# Designing a nanobody against a cobalamin-binding domain protein

The target is a cobalamin B12-binding domain-containing protein from Pleosporales.

Target sequence: MEQPRRGPFRLVTVNTAPERAKKVIGRMIEELDGHYKIDHVANCTKIDEVASTVREHQPEVLFSASMWTPEEVAKIHSIAKSERPVQHGPDAVVQYLLEVVPGLLDSIER

Starting nanobody (numbered sequentially, like the target): DVQLQASGGGSVQAGGSLRLSCVASQNIDEFLWMGWYRQVPGSQRERVALILGEYVFLAGSVEGRFTISRDNAKNSIYLQMNNLKPEDSAVYYCRAYRRESYWGQGTQVTVSS

The two are predicted to dock like this:
Amino acid sequence: MEQPRRGPFRLVTVNTAPERAKKVIGRMIEELDGHYKIDHVANCTKIDEVASTVREHQPEVLFSASMWTPEEVAKIHSIAKSERPVQHGPDAVVQYLLEVVPGLLDSIER
Amino acid sequence: DVQLQASGGGSVQAGGSLRLSCVASQNIDEFLWMGWYRQVPGSQRERVALILGEYVFLAGSVEGRFTISRDNAKNSIYLQMNNLKPEDSAVYYCRAYRRESYWGQGTQVTVSS
């Protein structure tokens, strides 16, 4: 059974503009260095890529960019959940994203 | 040095909508991220929404009802609040981060049942 840790956390992004995703994510990773280690392991430009990418990389964290509609975001999250190992359940990737990254950003200041 | 001005609060009945604005004195591209927080007297300030480049994050309690956005040309971020509930009543603060945080003055949102 895996325990929560400060890293490394593997991050997958789902973003049609991968060059911008690298720059913003790179800066975020630098700001968190010393507190949490995040590895940006892949970006999906299409929803069709999400299943194989999550299966291959087994990320703890997944970001979907704002260009996706609510229906598309729901589909992305559903696909990512279905590709996680059974031990942790499908919600762990999405729940971890929603709880971990904003909390890490809040903690940088002190 | 950095100033953030939040506006757009007001009183509305449950089910109503409001749009908050936060205008920065500097180019918002200089910040790593910006966001909205809210506070009820006697409680801790809670995170409502963040925007990191083009990635957005919403607290679970407001997902599906609130939207955060940015407009670089106006040095602004926005919080569109739909289907407001009495529980959303609070002072709303905007926040911007670059090596340290900068906070705007709050704008009051009051939702009556």
């Amino acid at each position: 059974m895996e325990q929560p840790r400060r890293g490394p956390f593997r991050l997958v992004t789902v973003n049609t503009a991968p060059e911008r995703a690298k720059k913003v994510i790179g800066r975020m990773i630098e700001e968190l260095d010393g507190h949490y280690k995040i590895d940006h392991v892949a970006n999906c430009t299409k929803i069709d890529e999400v299943a194989s990418t999550v299966r291959e990389h087994q990320p703890e964290v997944l970001f979907s960019a704002s260009m996706w509609t609510p229906e598309e975001v729901a589909k992305i999250h559903s696909i990512a959940k279905s590709e996680r190992p059974v031990q942790h359940g499908p919600d762990a990737v999405v729940q971890y994203l929603l709880e971990v990254v904003p909390g890490l950003l809040d903690s940088i200041e002190r | 040095d950095v100033q953030l001005q939040a506006s757009g609060g007001g009183s509305v009945q449950a089910g109503g909508s409001l749009r908050l604005s936060c205008v920065a004195s500097q180019n918002i591209d200089e910040f790593l991220w910006m966001g909205w927080y809210r506070q009820v007297p006697g409680s801790q300030r809670e995170r409502v929404a963040l925007i990191l480049g083009e990635y957005v994050f919403l607290a679970g309690s407001v997902e599906g009802r609130f939207t955060i956005s940015r407009d670089n040309a106006k040095n602004s971020i926005y919080l569109q609040m739909n289907n407001l509930k009495p529980e959303d009543s609070a002072v709303y603060y905007c926040r911007a981060y670059r090596r340290e945080s900068y906070w705007g003055q709050g704008t009051q949102v009051t939702v009556s049942s």

All structures and binding changes described here are computed predictions, not laboratory measurements.

## 1. G53L and R95N

In the starting binder, our first baseline, Gly53 in CDR2 grazes target Val24, and Arg95 in CDR3 forms salt bridges with target Asp106 and Glu109. Predicted binding is greatly reduced, and the baseline stays. The mutant has no reliable pose. Crowding by leucine or loss of the charge pairing could each be responsible.

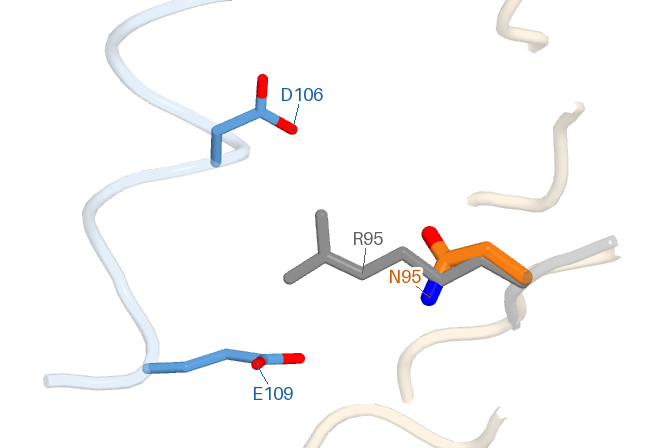
R95N laid onto the baseline pose beside target Asp106 and Glu109, with the old side chain gray, the new one orange and target residues blue. Here and below, any dashes link polar atoms that lie close in one sampled model; a bond that most other predictions lack is treated as absent in the text.

## 2. L50T and E54D

Both positions lie in CDR2. Leu50 rests on target Pro102, while Glu54 hydrogen-bonds to target Asn15 and the Ser66 backbone. Computed binding goes up, making this mutant the baseline.

Asp54 keeps those hydrogen bonds and adds a salt bridge to target Arg20. Thr50 only brushes target Leu105, and binder Arg47 stops packing on target Asp106. The shorter acid may be better placed to meet Arg20, although neither mutation is tested alone.

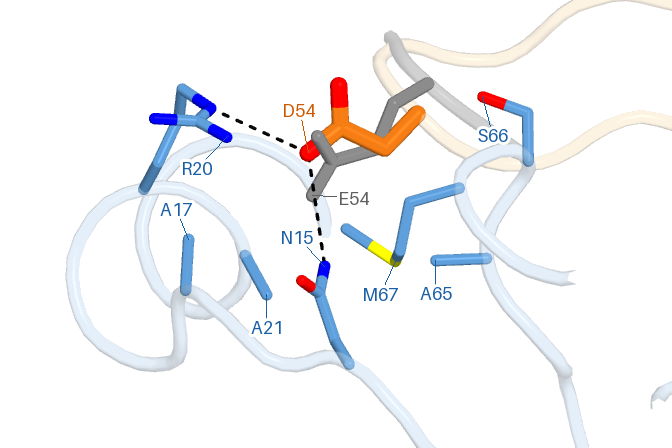
E54D with target Asn15, Arg20 and Ser66.

## 3. L52I and E100R

Leu52 in CDR2 lies against target Val24 and Met28, whereas Glu100 in CDR3 has no consistent partner. The pair is expected to reduce affinity and is dropped.

Ile52 packs on target Leu105 instead, Arg100 only skims target Glu109, and binder Tyr55 gains packing on target Asn15. Isoleucine branches closer to the backbone and may fit the Val24 and Met28 surface less well, but the charge reversal could also contribute.

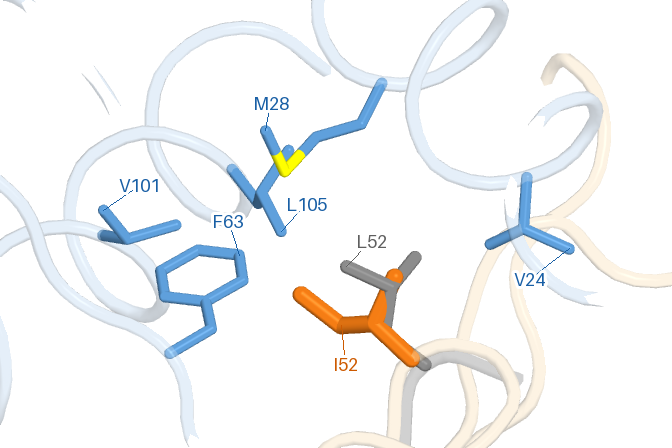
L52I with target Val24, Met28 and Leu105.

## 4. E30R

Glu30 in CDR1 makes a backbone hydrogen bond with target Arg27. With arginine here, predicted binding is reduced, so Glu30 stays. Arg30 hardly touches Arg27, and binder Arg98 now sits close to that same target residue. Repulsion between positive charges is a plausible cause.

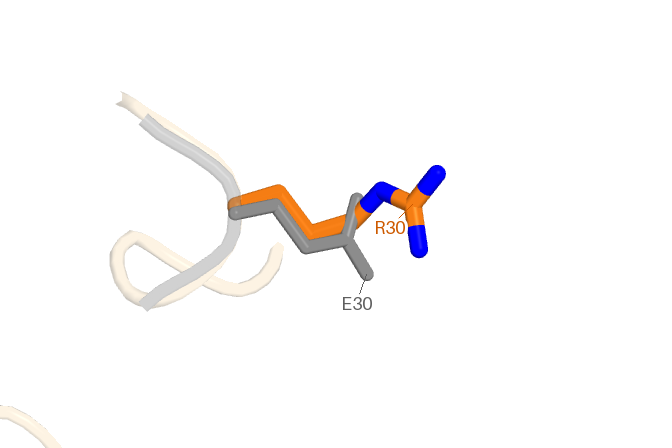
E30R, with no target residue near enough to be drawn.

## 5. V56H

Val56 in CDR2 makes no lasting contact with the target. Histidine is computed to be favorable and joins the baseline. His56 packs against target Ser66, so the larger side chain probably extends the interface along the loop that binder Asp54 already holds.

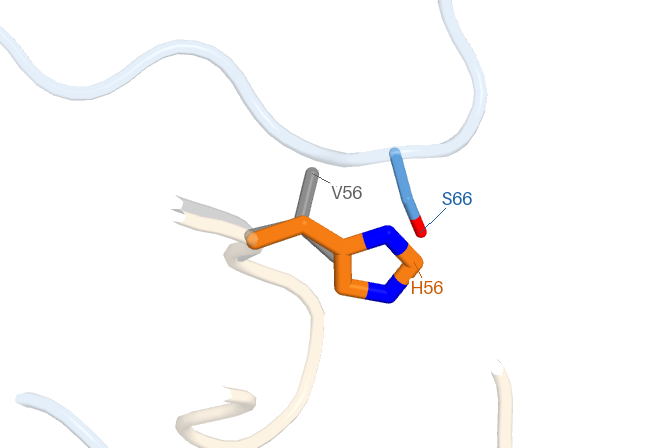
V56H beside target Ser66.

## 6. L52I and R95Q

Leu52 covers target Val24 and Met28, and Arg95 in this baseline pairs with target Glu109. Computed binding drops sharply, and neither mutation is kept.

Ile52 makes only glancing contacts, and Gln95 replaces the salt bridge with a hydrogen bond. Binder Phe57 and Tyr97 also lose packing on target Pro102 and Glu109, respectively. Looser packing and the missing charge may both matter.

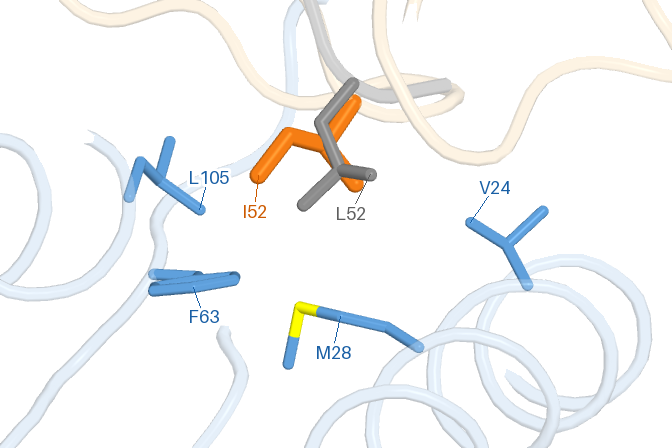
L52I, as modelled alongside R95Q, with target Val24, Met28, Phe63 and Leu105.

## 7. L32V

Leu32 in CDR1 sits against Arg27, Met28 and Glu31 on a target helix. Valine reduces predicted binding, leaving the baseline as it is.

Val32 retains Arg27 and Glu31 but not Met28. Binder Asp29 gains a backbone hydrogen bond with Arg27, while binder Asp54 loses its bond to target Asn15. Valine is probably too small to cover this stretch of helix.

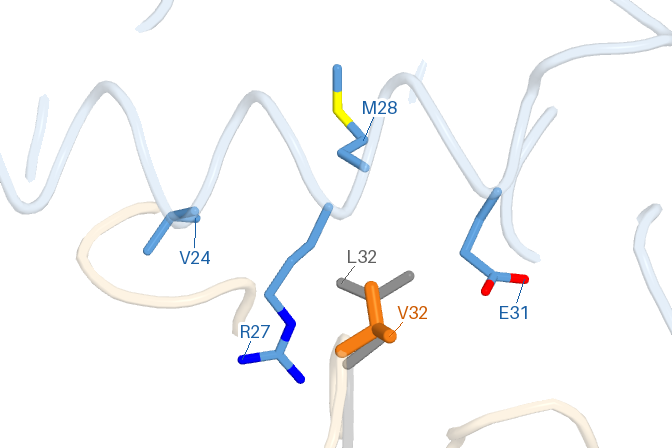
L32V with target Arg27, Met28 and Glu31.

## 8. Y55D

Tyr55 in CDR2 nestles among target Thr13, Val24, Ile25, Phe63, Ser64 and Ala65, and hydrogen-bonds to target Asn15. Aspartate is computed to be highly unfavorable and is discarded. No convincing pose emerges, likely because a small, charged side chain leaves this mostly nonpolar pocket unfilled and is costly to bury.

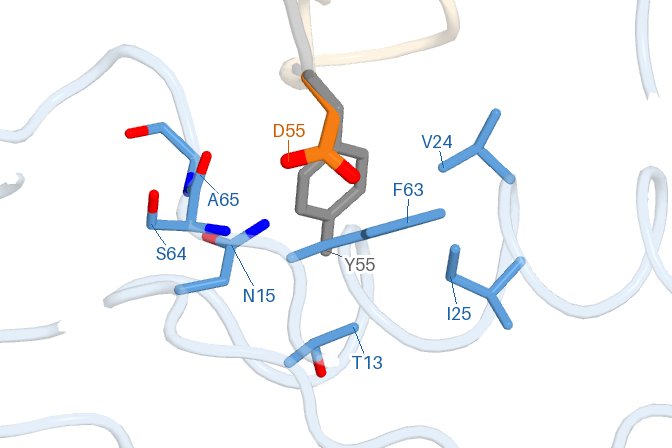
Y55D laid onto the baseline pose among target Asn15, Val24, Ile25 and Phe63.

## 9. Y55M

Methionine now replaces the same pocket-filling tyrosine. Predicted binding falls steeply, and Tyr55 remains.

Met55 packs only on target Ile25, Phe63 and Ala65 and makes no hydrogen bond to Asn15, although binder Phe57 picks up target Leu98. Hydrophobicity alone seems insufficient, since a flexible chain lacks the broad face of a ring.

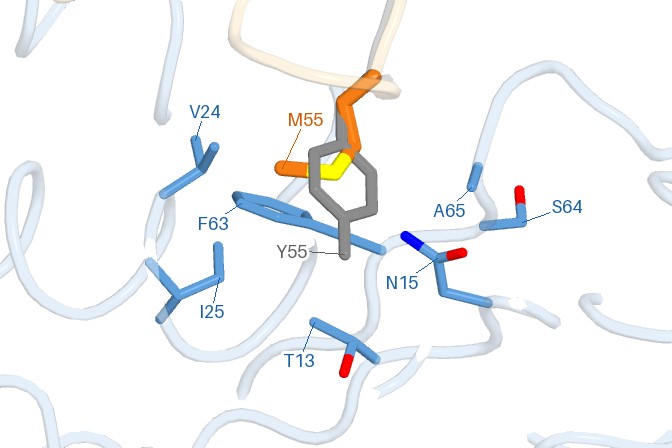
Y55M with target Ile25, Phe63 and Ala65.

## 10. L32K

Lysine takes the place of Leu32, which contacts target Arg27, Met28 and Glu31. This is expected to reduce affinity severely, so leucine is retained. The mutant cannot be placed with confidence. Although lysine could in principle pair with Glu31, its charge is probably unwelcome beside Arg27 and the nonpolar Met28.

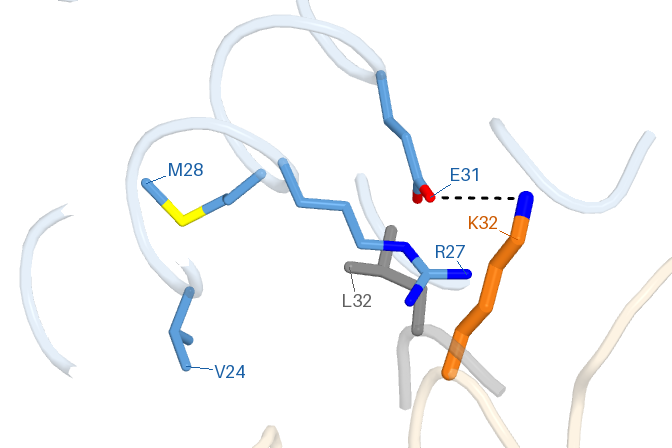
L32K with target Val24, Arg27, Met28 and Glu31.

## 11. Y55F

This mutation removes the hydroxyl from Tyr55, which occupies the pocket and hydrogen-bonds to target Asn15. Predicted binding is improved, and the mutant becomes the baseline.

Phe55 loses the hydrogen bond but keeps the packing and also contacts target Ala21. Binder Asp54 gains packing on target Met67, and binder Glu30 makes a backbone hydrogen bond with target Arg27. The ring appears to be what matters, and the hydroxyl may cost more to bury than its bond repays.

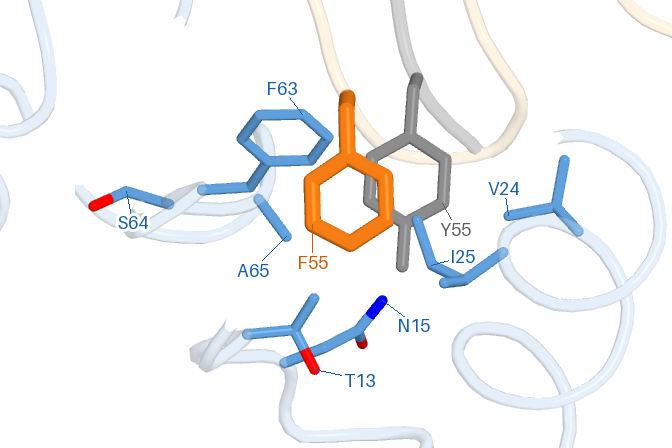
Y55F among target Thr13, Asn15, Val24, Ile25 and Phe63.

## 12. D54S and F57I

Asp54 engages target Asn15, Arg20, Ser66 and Met67, while Phe57, also in CDR2, leans on target Phe63. Computed binding goes down a long way, and the baseline holds.

Ser54 preserves the hydrogen bonds but loses the Arg20 salt bridge and the packing. Ile57 touches target Phe63 and Pro102. Binder Phe55 loses target Val24, and the bond from binder Glu30 to target Arg27 disappears. Removing the charge, the ring or both could explain the decline.

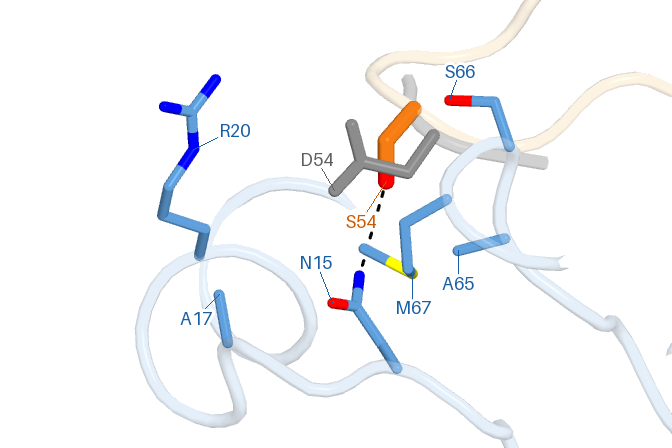
D54S with target Asn15, Arg20, Ser66 and Met67.

## 13. F57G and E100Y

Phe57 packs on target Phe63, and Glu100 just reaches target Glu109. The combination is computed to be strongly unfavorable and is set aside. It yields no dependable pose. Deleting the ring at position 57 is the likelier cause, though an effect of Tyr100 cannot be excluded.

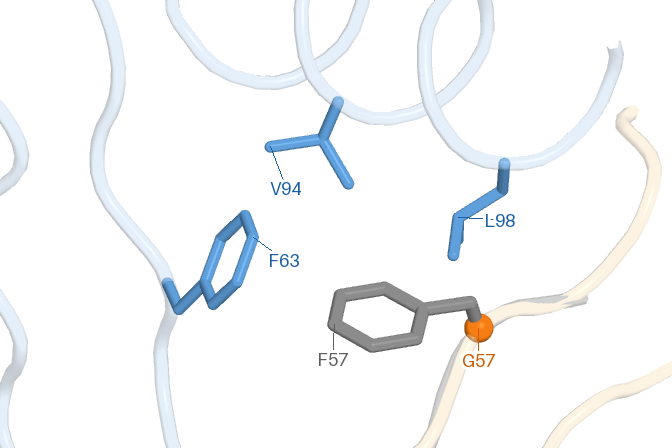
F57G laid onto the baseline pose near target Phe63, Val94 and Leu98.

## 14. L32Y and E100R

Leu32 lies along target Arg27, Met28 and Glu31, while Glu100 is at the fringe near target Glu109. Predicted binding is essentially unchanged, so the baseline is kept.

Tyr32 packs on Arg27 and Glu31 but not Met28, and Arg100 remains marginal. Binder Phe31 gains a backbone hydrogen bond with Arg27 as binder Glu30 loses its own. Binder Trp33 adds contacts with target Glu31 and the Leu105 backbone, while binder Phe55 loses target Val24. These shifts may cancel, suggesting that a large, uncharged residue at position 32 can manage without Met28.

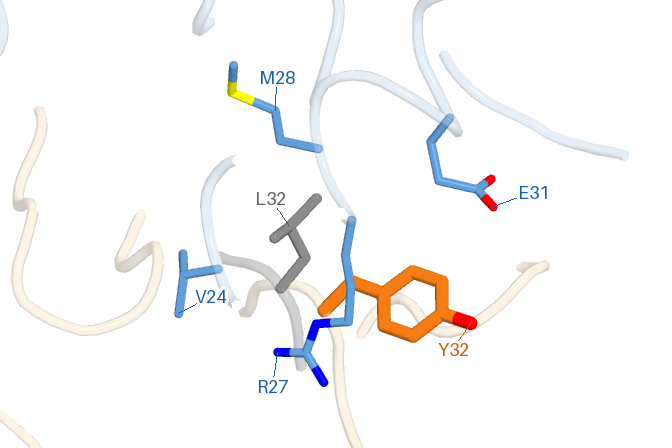
L32Y with target Arg27, Met28 and Glu31.

## 15. F55V

Phe55 fills the pocket that includes target Ala21, Val24, Ile25 and Phe63. With valine, predicted binding is greatly reduced, and phenylalanine stays. There is no trustworthy pose to inspect, but valine is presumably too short to fill the space left by the ring.

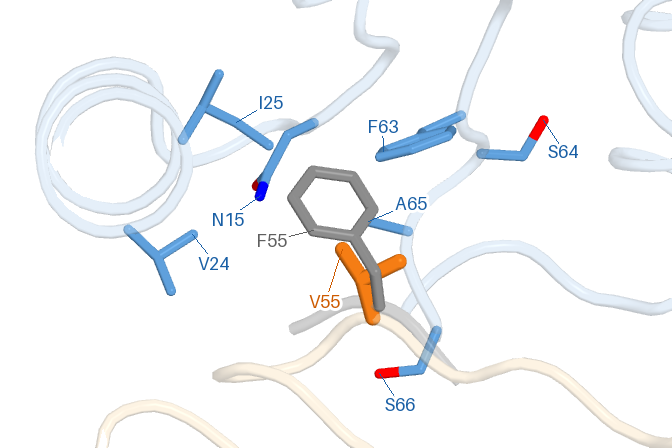
F55V laid onto the baseline pose among target Val24, Ile25, Phe63 and Ala65.

## 16. E30L

Glu30 contacts target Arg27 through a backbone hydrogen bond. Computed binding stays about level with leucine, which is not adopted. Leu30 makes the same bond. Together with E30R, this suggests that the position needs no negative charge but tolerates a positive one poorly.

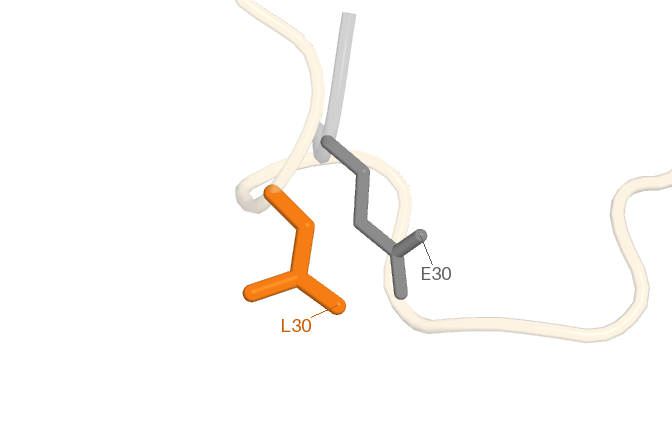
E30L, with no target residue within drawing range.

## 17. F57W

Phe57 rests against target Phe63. Tryptophan is expected to reduce affinity and is not carried forward. Trp57 keeps Phe63 and adds target Pro102, so the contacts do not explain the loss. The larger ring may simply fit less comfortably.

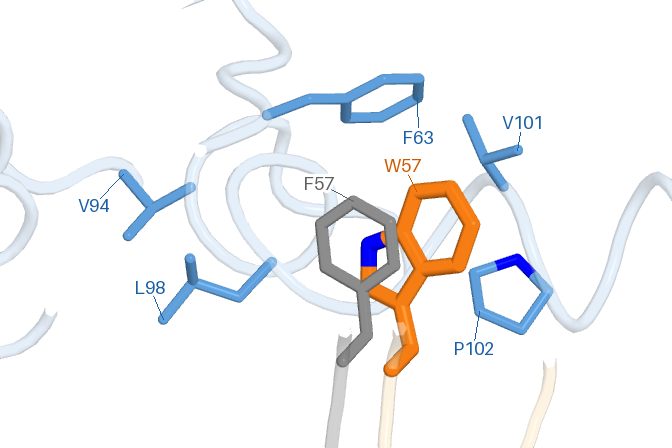
F57W with target Phe63, Leu98 and Pro102.

## The final design

The best design is mutant 11, which carries L50T, E54D, Y55F and V56H, all in CDR2. Its interface is modelled with confidence, and its predicted binding is much better than that of the starting nanobody.

Final sequence: DVQLQASGGGSVQAGGSLRLSCVASQNIDEFLWMGWYRQVPGSQRERVATILGDFHFLAGSVEGRFTISRDNAKNSIYLQMNNLKPEDSAVYYCRAYRRESYWGQGTQVTVSS

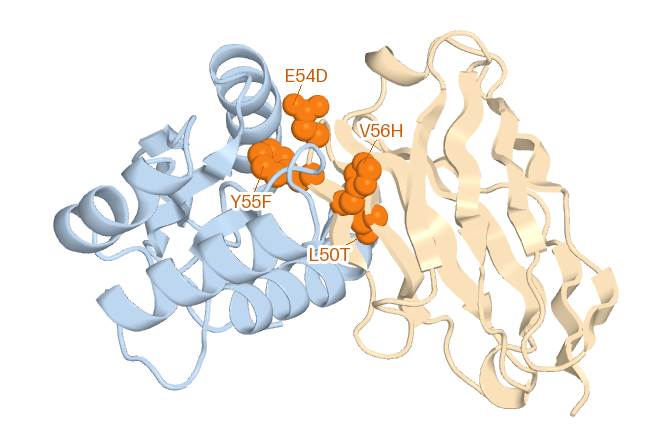
The final complex, with the target pale blue, the binder pale orange and the side chains that differ from the start shown as orange spheres.

## What the target wants from a binder

Above all, the predictions favor an aromatic ring at binder position 55, in the pocket formed around target Ala21, Val24, Ile25 and Phe63. Phenylalanine does better than tyrosine, while aspartate, methionine and valine do far worse. Nearby, they favor histidine at 56 against target Ser66 and phenylalanine at 57 against target Phe63, where tryptophan is a poorer choice.

Along the target helix bearing Arg27 and Met28, position 32 appears to need a sizeable, uncharged side chain such as leucine. Valine or lysine there, and arginine at 30, are best avoided.

The predictions also favor aspartate at 54 facing target Arg20, leucine at 52 on target Val24 and Met28, and arginine at 95 facing target Asp106 and Glu109. These preferences are less certain because each position changes only alongside another mutation. Overall, the favored binder has a closely fitted nonpolar core flanked by charges that complement the target's own.